Scientist: The target is an antibiotic biosynthesis monooxygenase from Gammaproteobacteria, and the binder is a nanobody.

Target: MSAPDTPLVFYVKLQVKPERVQDWLDALHTLVDRMADEPAFVSCDLHRDAQDPTLFTLYERWNEASVEDFLAHQSTDYRAAYDALLPELLQRPREPQVLELLQSWR

Starting nanobody: QVQLVESGGGLVQAGGSLRLSCAASGSTISIYNMGWYRQAPGKQRDFLAVININGGTYYADSVKGRFTISRDNAKNTAYLQMNSLKVEDTAVYYCAAYKPFFFGGWYWGQGTQVTVSS

The predicted pose of the binder on its target:
């Protein structure tokens, strides 16, 4: 079992309330700034859907061996603060997927 | 599916205390973050407090120092201790449960009315 060879990958879809987009972006930047200091953090790409200005995706990569190991590190105050705001900022709960890398082309 | 029922609301004089309970069924709360929110008539719902699965807490500035969230996983119940109540604390109070990060939706109780009289 080796975390360095294949990072743990999440794809997270977020449908944000139209009137709260900037509030959500601010909350996300605060969260990601703290997450970027974590030892296991590799990257987080934020995209906005080209047609729907309220639909966003996060593409996250982490040096964790498993989802279980990743979840063991989720009890931080800044994650709790971010997660608690989401019912007021999002139209619906996040839609996360756990992904397995099969192949990369450069 | 977790189901949530709040209790402990009622009428209380300003300066008084109330303890709200959020009893869960259908699932253990040990896998959920538990939160308290409130909504006064004509206002948006406000976040008040959250307690993580490992016991970490975070509070809105408006209630910090006056309200305390706690959980008792053995009784499958979360609590909100409210001290030094003010008339502006009058609202319907809601309990919520959700998994950290990427599992499940938001589960809400029906709400319990808290009325603070001067």
């Amino acid at each position: 079992m080796s975390a360095p060879d294949t990072p743990l990958v999440f794809y997270v879809k977020l449908q944000v309330k139209p009137e709260r987009v900037q509030d959500w972006l601010d909350a996300l930047h605060t969260l990601v700034d703290r997450m970027a200091d974590e030892p296991a953090f590799v990257s987080c790409d934020l995209h906005r859907d080209a047609q729907d200005p309220t639909l966003f995706t996060l593409y996250e990569r982490w040096n964790e061996a498993s989802v279980e190991d990743f979840l063991a590190h989720q009890s931080t105050d800044y994650r709790a603060a971010y997660d608690a705001l989401l019912p007021e900022l999002l139209q619906r709960p996040r839609e996360p997927q756990v992904l397995e890398l099969l192949q990369s082309w450069r | 599916q977790v189901q949530l029922v709040e209790s402990g609301g009622g009428l209380v004089q300003a300066g008084g205390s109330l303890r709200l309970s959020c009893a869960a069924s259908g699932s253990t709360i040990s896998i959920y973050n538990m939160g308290w929110y409130r909504q006064a008539p004509g206002k948006q719902r406000d976040f008040l407090a959250v307690i993580n699965i490992n016991g970490g807490t975070y509070y809105a500035d408006s209630v910090k120092g006056r309200f305390t969230i706690s959980r008792d996983n053995a009784k499958n119940t979360a609590y909100l201790q409210m001290n030094s109540l003010k008339v502006e604390d009058t609202a319907v109070y809601y309990c919520a449960a959700y998994k950290p990060f990427f599992f499940g939706g938001w589960y809400w109780g029906q709400g319990t009315q808290v009325t603070v009289s001067s």

Where does it sit?

Colleague: Against the target's helical surface around Ala80, Asp83 and Ala84, with CDR3 reaching the strand residues Phe10 and Pro96. Numbering is sequential along each chain, not an antibody scheme. All structures and binding outcomes here are computed, and none has been measured.

Scientist: The first step pairs N54Y in CDR2 with P100H in CDR3. The binder's Asn54 grazes the target's Ser75, and its Pro100 grazes Asp83. Is the variant predicted to lose affinity?

Colleague: Yes, affinity is lost. Tyr54 rests on the target's Ser75 and His100 on Gln74, but these new contacts don't explain the loss. The starting design remains the reference, our best so far.

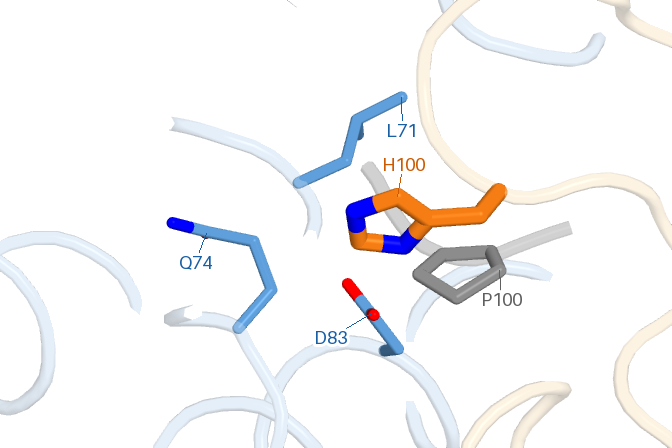
P100H near the target's Leu71, Gln74 and Asp83, with the old side chain gray, the new one orange and target residues blue. Dashes in these pictures mark polar contacts in a single prediction; the discussion ignores those that don't recur across predictions.

Scientist: In CDR3, Phe101 contacts the target's Phe10 and Phe70, and its backbone hydrogen-bonds to Asp83 and Arg94. Trp106 covers the target's Leu86, Pro87, Leu90, Arg92 and Pro93. Do F101E and W106E strengthen the predicted hold?

Colleague: No, it gets far weaker, with no reliable placement of the binder. Charges probably suit these largely nonpolar patches poorly, though we can't divide the blame.

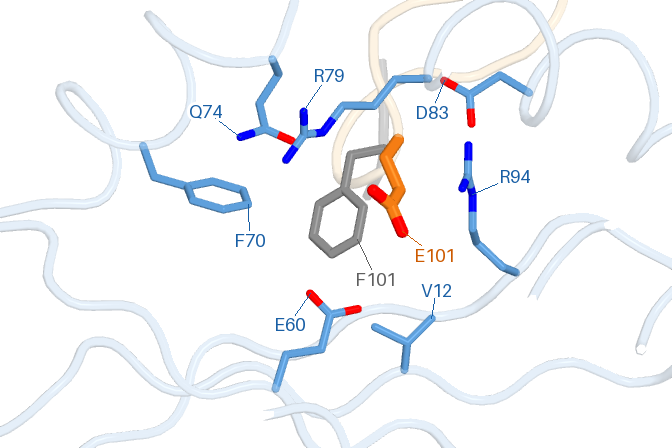
F101E with the target's Val12, Glu60, Phe70 and Arg94.

Scientist: The binder's Phe102 lies against the target's Phe10 and Pro96. Does F102E make a better binder in the model?

Colleague: No, a worse one. Glu102 finds no steady partner, and the binder's Trp106 shifts from the target's Leu86, Leu90 and Arg92 toward Asp83 and Ala84. The ring's contacts apparently go unreplaced.

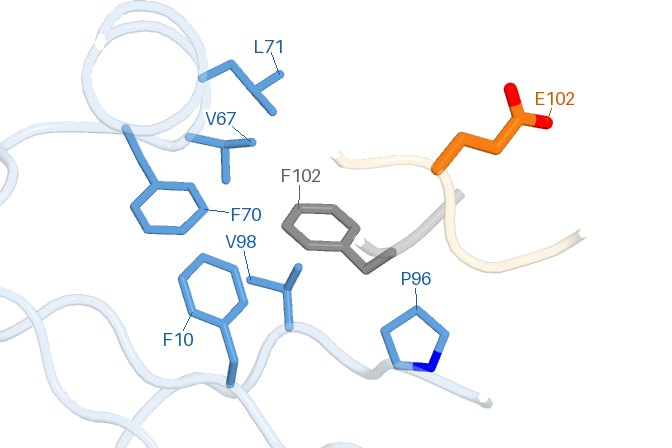
F102E with the target's Phe10, Leu71 and Pro96.

Scientist: CDR2's Ile53 only brushes the target's Ser75, while Phe101 has its aromatic contacts and backbone bonds. If we make I53L and F101L, do we lose predicted affinity?

Colleague: Yes, it falls. Leu53 still brushes Ser75. Leu101 touches the target's Phe70 and Leu71 but loses Phe10 and both hydrogen bonds. That suggests the ring matters, although two residues change.

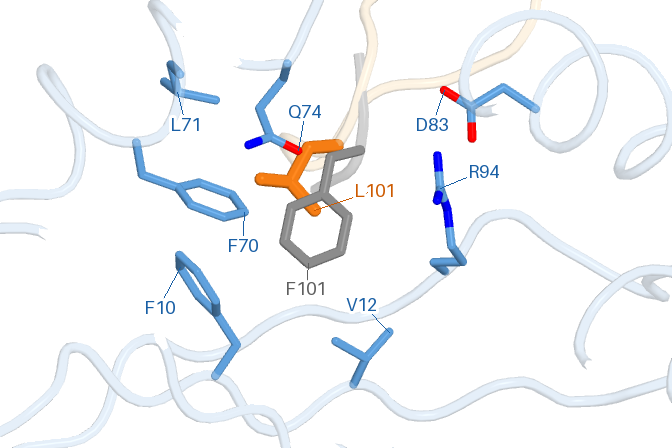
F101L with the target's Phe10, Phe70, Leu71 and Asp83.

Scientist: Imagine a version differing only by F102D, again replacing the ring beside the target's Phe10 and Pro96. How would it compare?

Colleague: Its predicted affinity is higher. Asp102 meets the target's Pro93 and Arg94, forming a salt bridge with the arginine and a hydrogen bond to its backbone. The binder's Phe101 picks up Pro96. Aspartate is one carbon shorter than glutamate, which presumably puts its charge where Arg94 can pair with it. This becomes the reference.

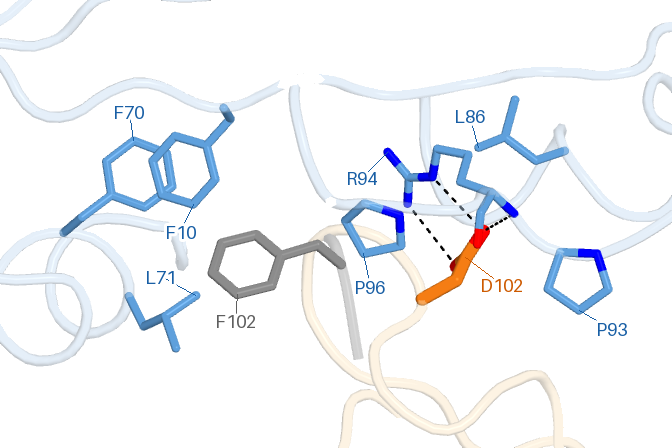
F102D with the target's Phe10, Pro93, Arg94 and Pro96.

Scientist: Asp102 now holds that bridge, and CDR3's Gly105 skims the target's Pro93. Does a variant with D102E and G105R lose affinity in the prediction?

Colleague: Yes, a great deal. Neither new residue keeps a steady contact, and Phe101 leaves the target's Val12 and Glu60. Glutamate again misses Arg94, and arginine may also disturb the loop. Asp102 and Gly105 stay.

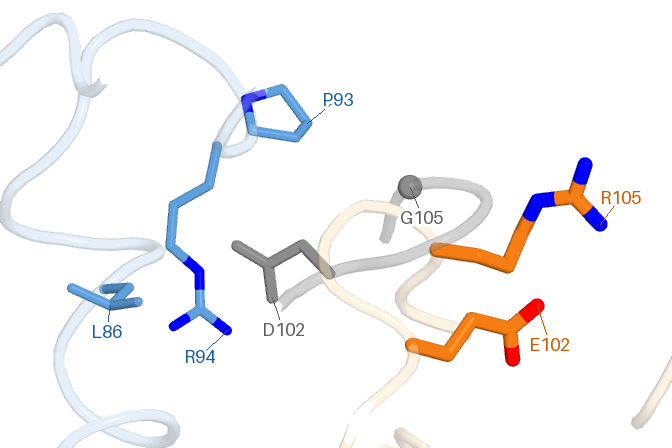
D102E and G105R with the target's Leu86, Pro93 and Arg94.

Scientist: CDR2's Tyr58 leans on the target's Ala81. Is Y58N expected to strengthen binding?

Colleague: No, binding gets weaker. Asn58 keeps Ala81 and hydrogen-bonds to the backbone of the target's Asp77, but Phe101 loses Val12, Glu60 and Pro96. That shift may outweigh the new bond, so Tyr58 stays.

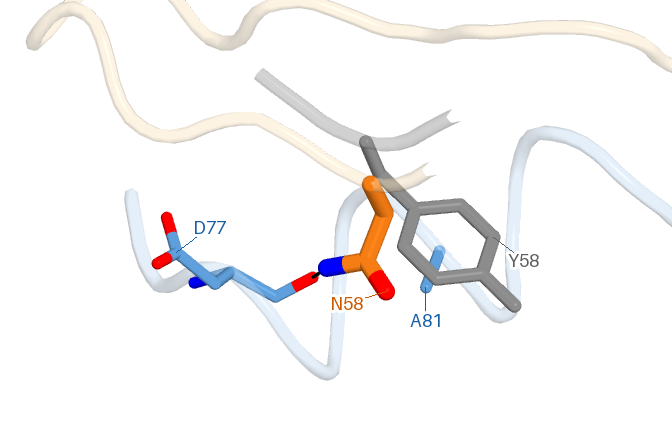
Y58N with the target's Asp77 and Ala81.

Scientist: In the reference, Phe101 nestles among the target's Phe10, Val12, Glu60, Phe70 and Pro96, and Trp106 covers the patch around Pro87. Do F101D and W106Q improve the modelled binder?

Colleague: No, it's far worse, and no trustworthy complex emerges. Losing both rings probably removes too much nonpolar contact, and Asp101 could repel the target's Glu60.

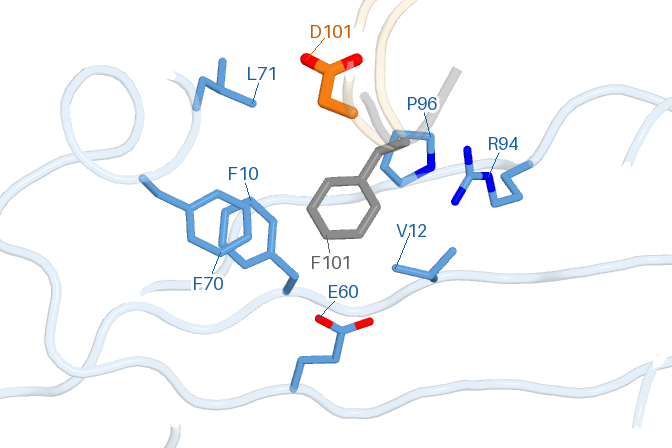
F101D laid onto the earlier design's pose, with the target's Phe10, Val12, Glu60 and Phe70.

Scientist: CDR3's Tyr98 sits against the target's Asp83 and Ala84. If we make Y98F, do we lose affinity?

Colleague: No, predicted affinity is about the same. Phe98 keeps both contacts, so the hydroxyl seems dispensable. The reference doesn't change.

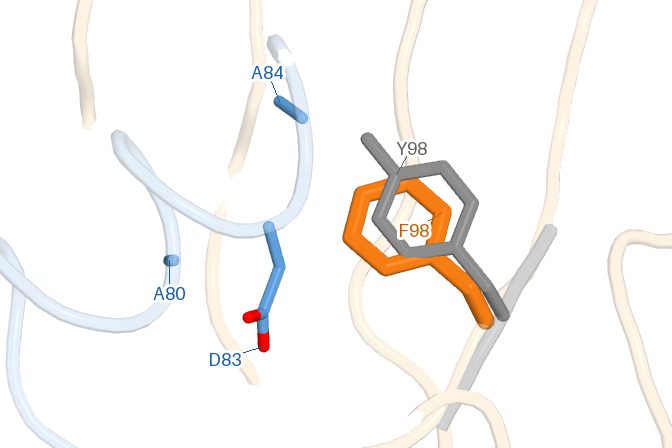
Y98F with the target's Ala80, Asp83 and Ala84.

Scientist: CDR2's Val50 touches the target's Ala80 and Ala84, and Pro100 touches Leu71 and Gln74. How would a version with V50F and P100W compare?

Colleague: Its predicted affinity is much lower, and its placement is uncertain. One or both large rings may crowd the target's helices. Neither is kept.

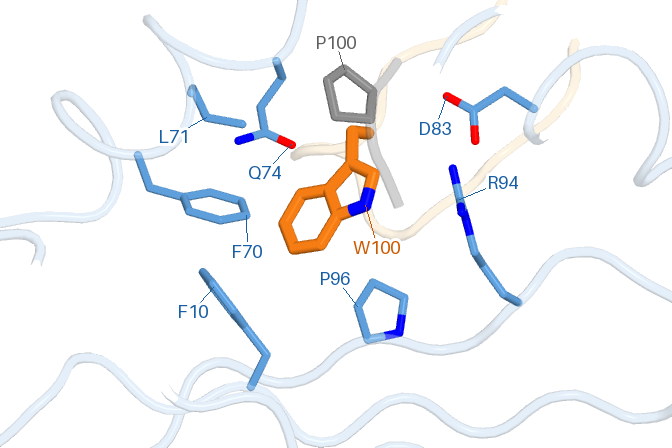
P100W with the target's Phe70, Leu71, Gln74 and Asp83.

Scientist: CDR3's Phe103 contacts the target's Pro96, and Gly105 lies just by Pro93. Is the F103V and G105Y variant predicted to lose affinity?

Colleague: Yes, heavily, with no dependable pose. Valine offers less surface than phenylalanine, and tyrosine may not fit where glycine does. Either could be responsible.

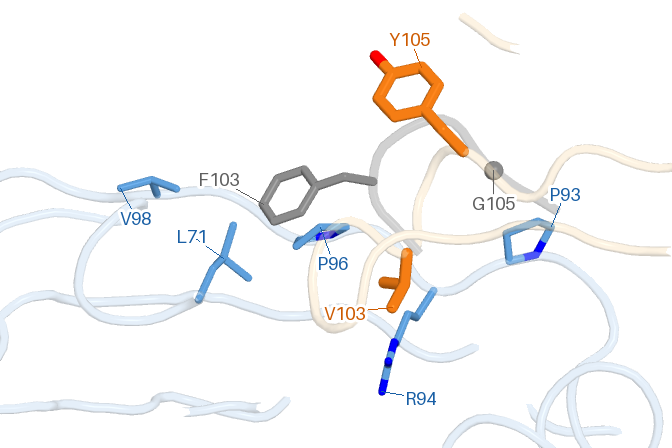
F103V and G105Y with the target's Pro93, Arg94 and Pro96.

Scientist: Asp102 still pairs with the target's Arg94, and Gly105 skims Pro93. Do D102Y and G105W strengthen the computed hold?

Colleague: No, it's far weaker, and the model can't settle on a complex. Tyrosine can't form the salt bridge, and tryptophan may crowd the loop. Every replacement of Gly105 so far fares badly, though always alongside another mutation.

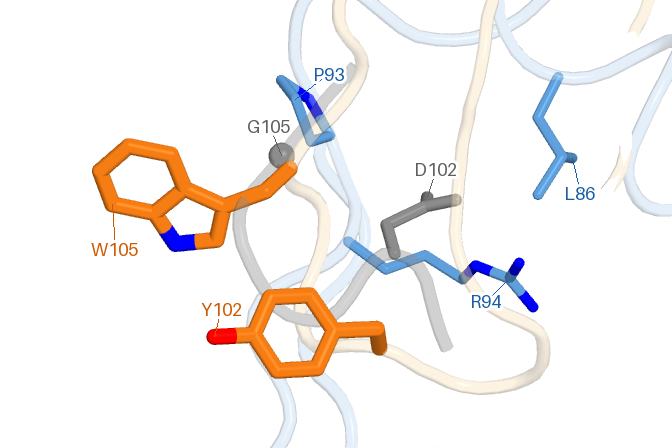
D102Y and G105W laid onto the earlier design's pose, with the target's Leu86, Pro93 and Arg94.

Scientist: CDR2's Asn52 has only glancing contact with the target's Ser75, Thr76, Asp77 and Ala80, while Tyr98 rests on Asp83 and Ala84. Do N52S and Y98F make a better binder?

Colleague: Yes, as predicted they do. Ser52 hydrogen-bonds to the target's Asp77, Phe98 keeps the tyrosine's contacts, and Phe101 regains its backbone bond to Asp83. Since Y98F alone changes little, serine is the likely contributor, its short side chain placing a hydroxyl by the carboxylate. Both enter the reference.

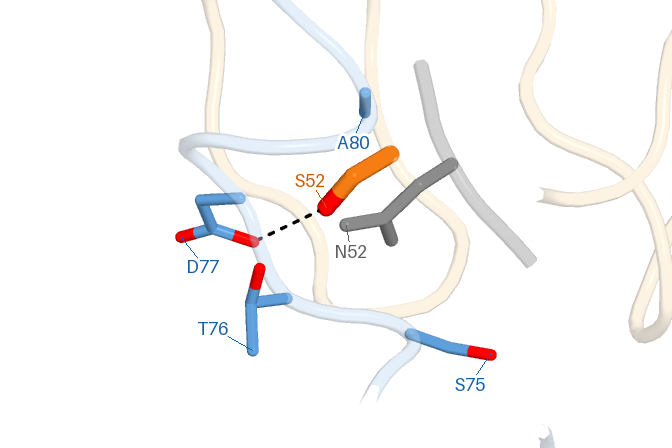
N52S with the target's Ser75, Thr76, Asp77 and Ala80.

Scientist: Ser52 now bonds to the target's Asp77, and Phe98 covers Asp83 and Ala84. If we make S52H and F98G, does modelled affinity drop?

Colleague: Yes, sharply, and no credible pose remains. Histidine may be too large beside Asp77, while glycine removes the ring and could loosen CDR3.

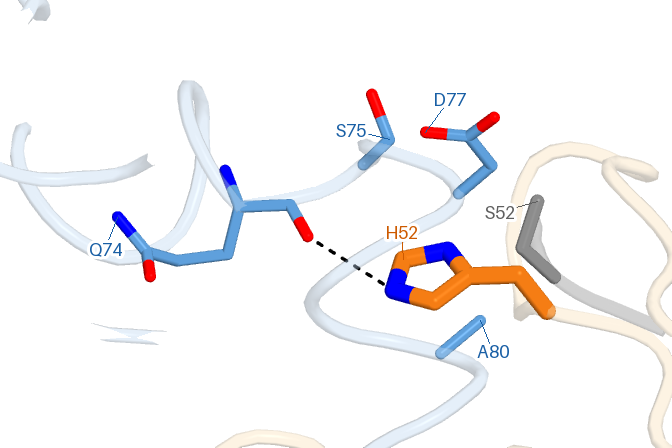
S52H with the target's Ser75, Asp77 and Ala80.

Scientist: Imagine only S52P, replacing that same partner of the target's Asp77. How would it compare?

Colleague: Predicted affinity is lower. Pro52 touches the target's Ala80 but can't donate a hydrogen bond. The binder's Asn54 also loses its bond to the Ser75 backbone, and Phe101 its bond to Asp83. Serine seems to support several polar contacts, and it stays.

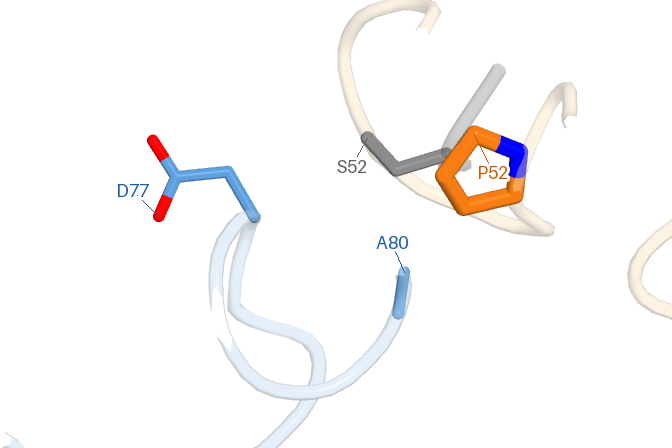
S52P with the target's Asp77 and Ala80.

Scientist: Tyr58 leans on the target's Ala81, and Pro100 now lies against Ser75. Is a variant with Y58N and P100V predicted to lose affinity?

Colleague: No, it gains affinity, and both are kept. Asn58 retains Ala81, while Val100 reaches the target's Phe70, Leu71 and Arg79. The binder's Asn54 adds a hydrogen bond to Asp77. Compact, nonpolar valine plausibly fits better than proline, histidine or tryptophan. Y58N alone is unfavorable in an earlier reference, which points toward valine, but the changed background leaves that unproven.

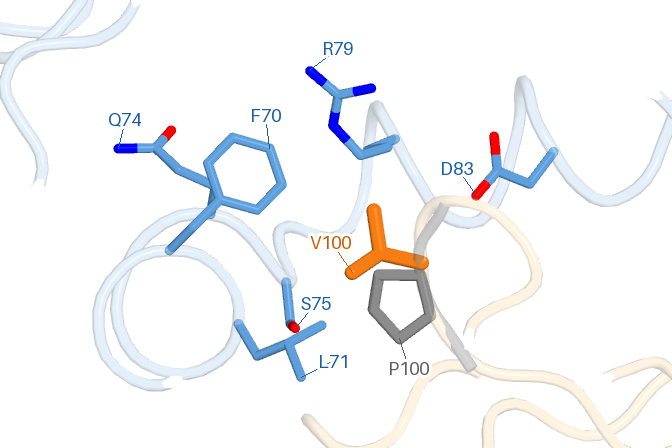
P100V with the target's Phe70, Leu71 and Arg79.

Scientist: Which design is best overall?

Colleague: This one, carrying N52S, Y58N, Y98F, P100V and F102D. It is predicted to bind far better than the start, with a confidently modelled interface.

Final nanobody: QVQLVESGGGLVQAGGSLRLSCAASGSTISIYNMGWYRQAPGKQRDFLAVISINGGTNYADSVKGRFTISRDNAKNTAYLQMNSLKVEDTAVYYCAAFKVFDFGGWYWGQGTQVTVSS

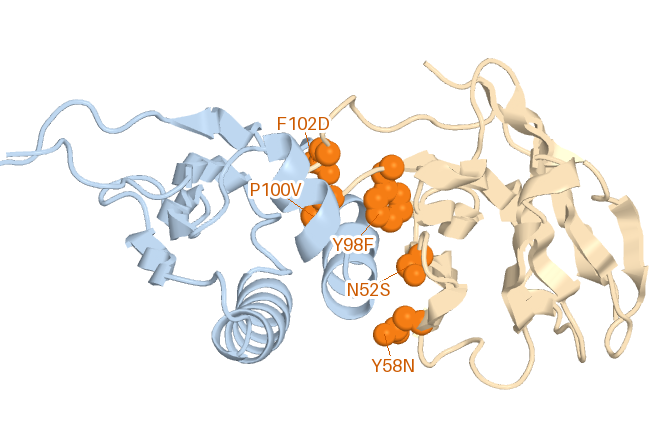
The whole final complex, with the target pale blue, the binder pale orange and side chains that differ from the start as orange spheres.

Scientist: So what does this target want from a binder?

Colleague: The predictions favor nonpolar side chains in CDR3: Phe101 and Phe103 around the target's Phe10, compact Val100 by Phe70 and Leu71, an aromatic ring at 98 over Asp83 and Ala84, and Trp106 by Pro87. They also favor short polar partners, with Asp102 for the target's Arg94 and Ser52 for its Asp77.

They disfavor glutamate at binder position 102 and proline at 52. On the less certain evidence of paired mutations, they also argue against replacing the rings at 98, 101, 103 and 106 with smaller or polar residues, and against bulk at 50, 52, 100 and 105.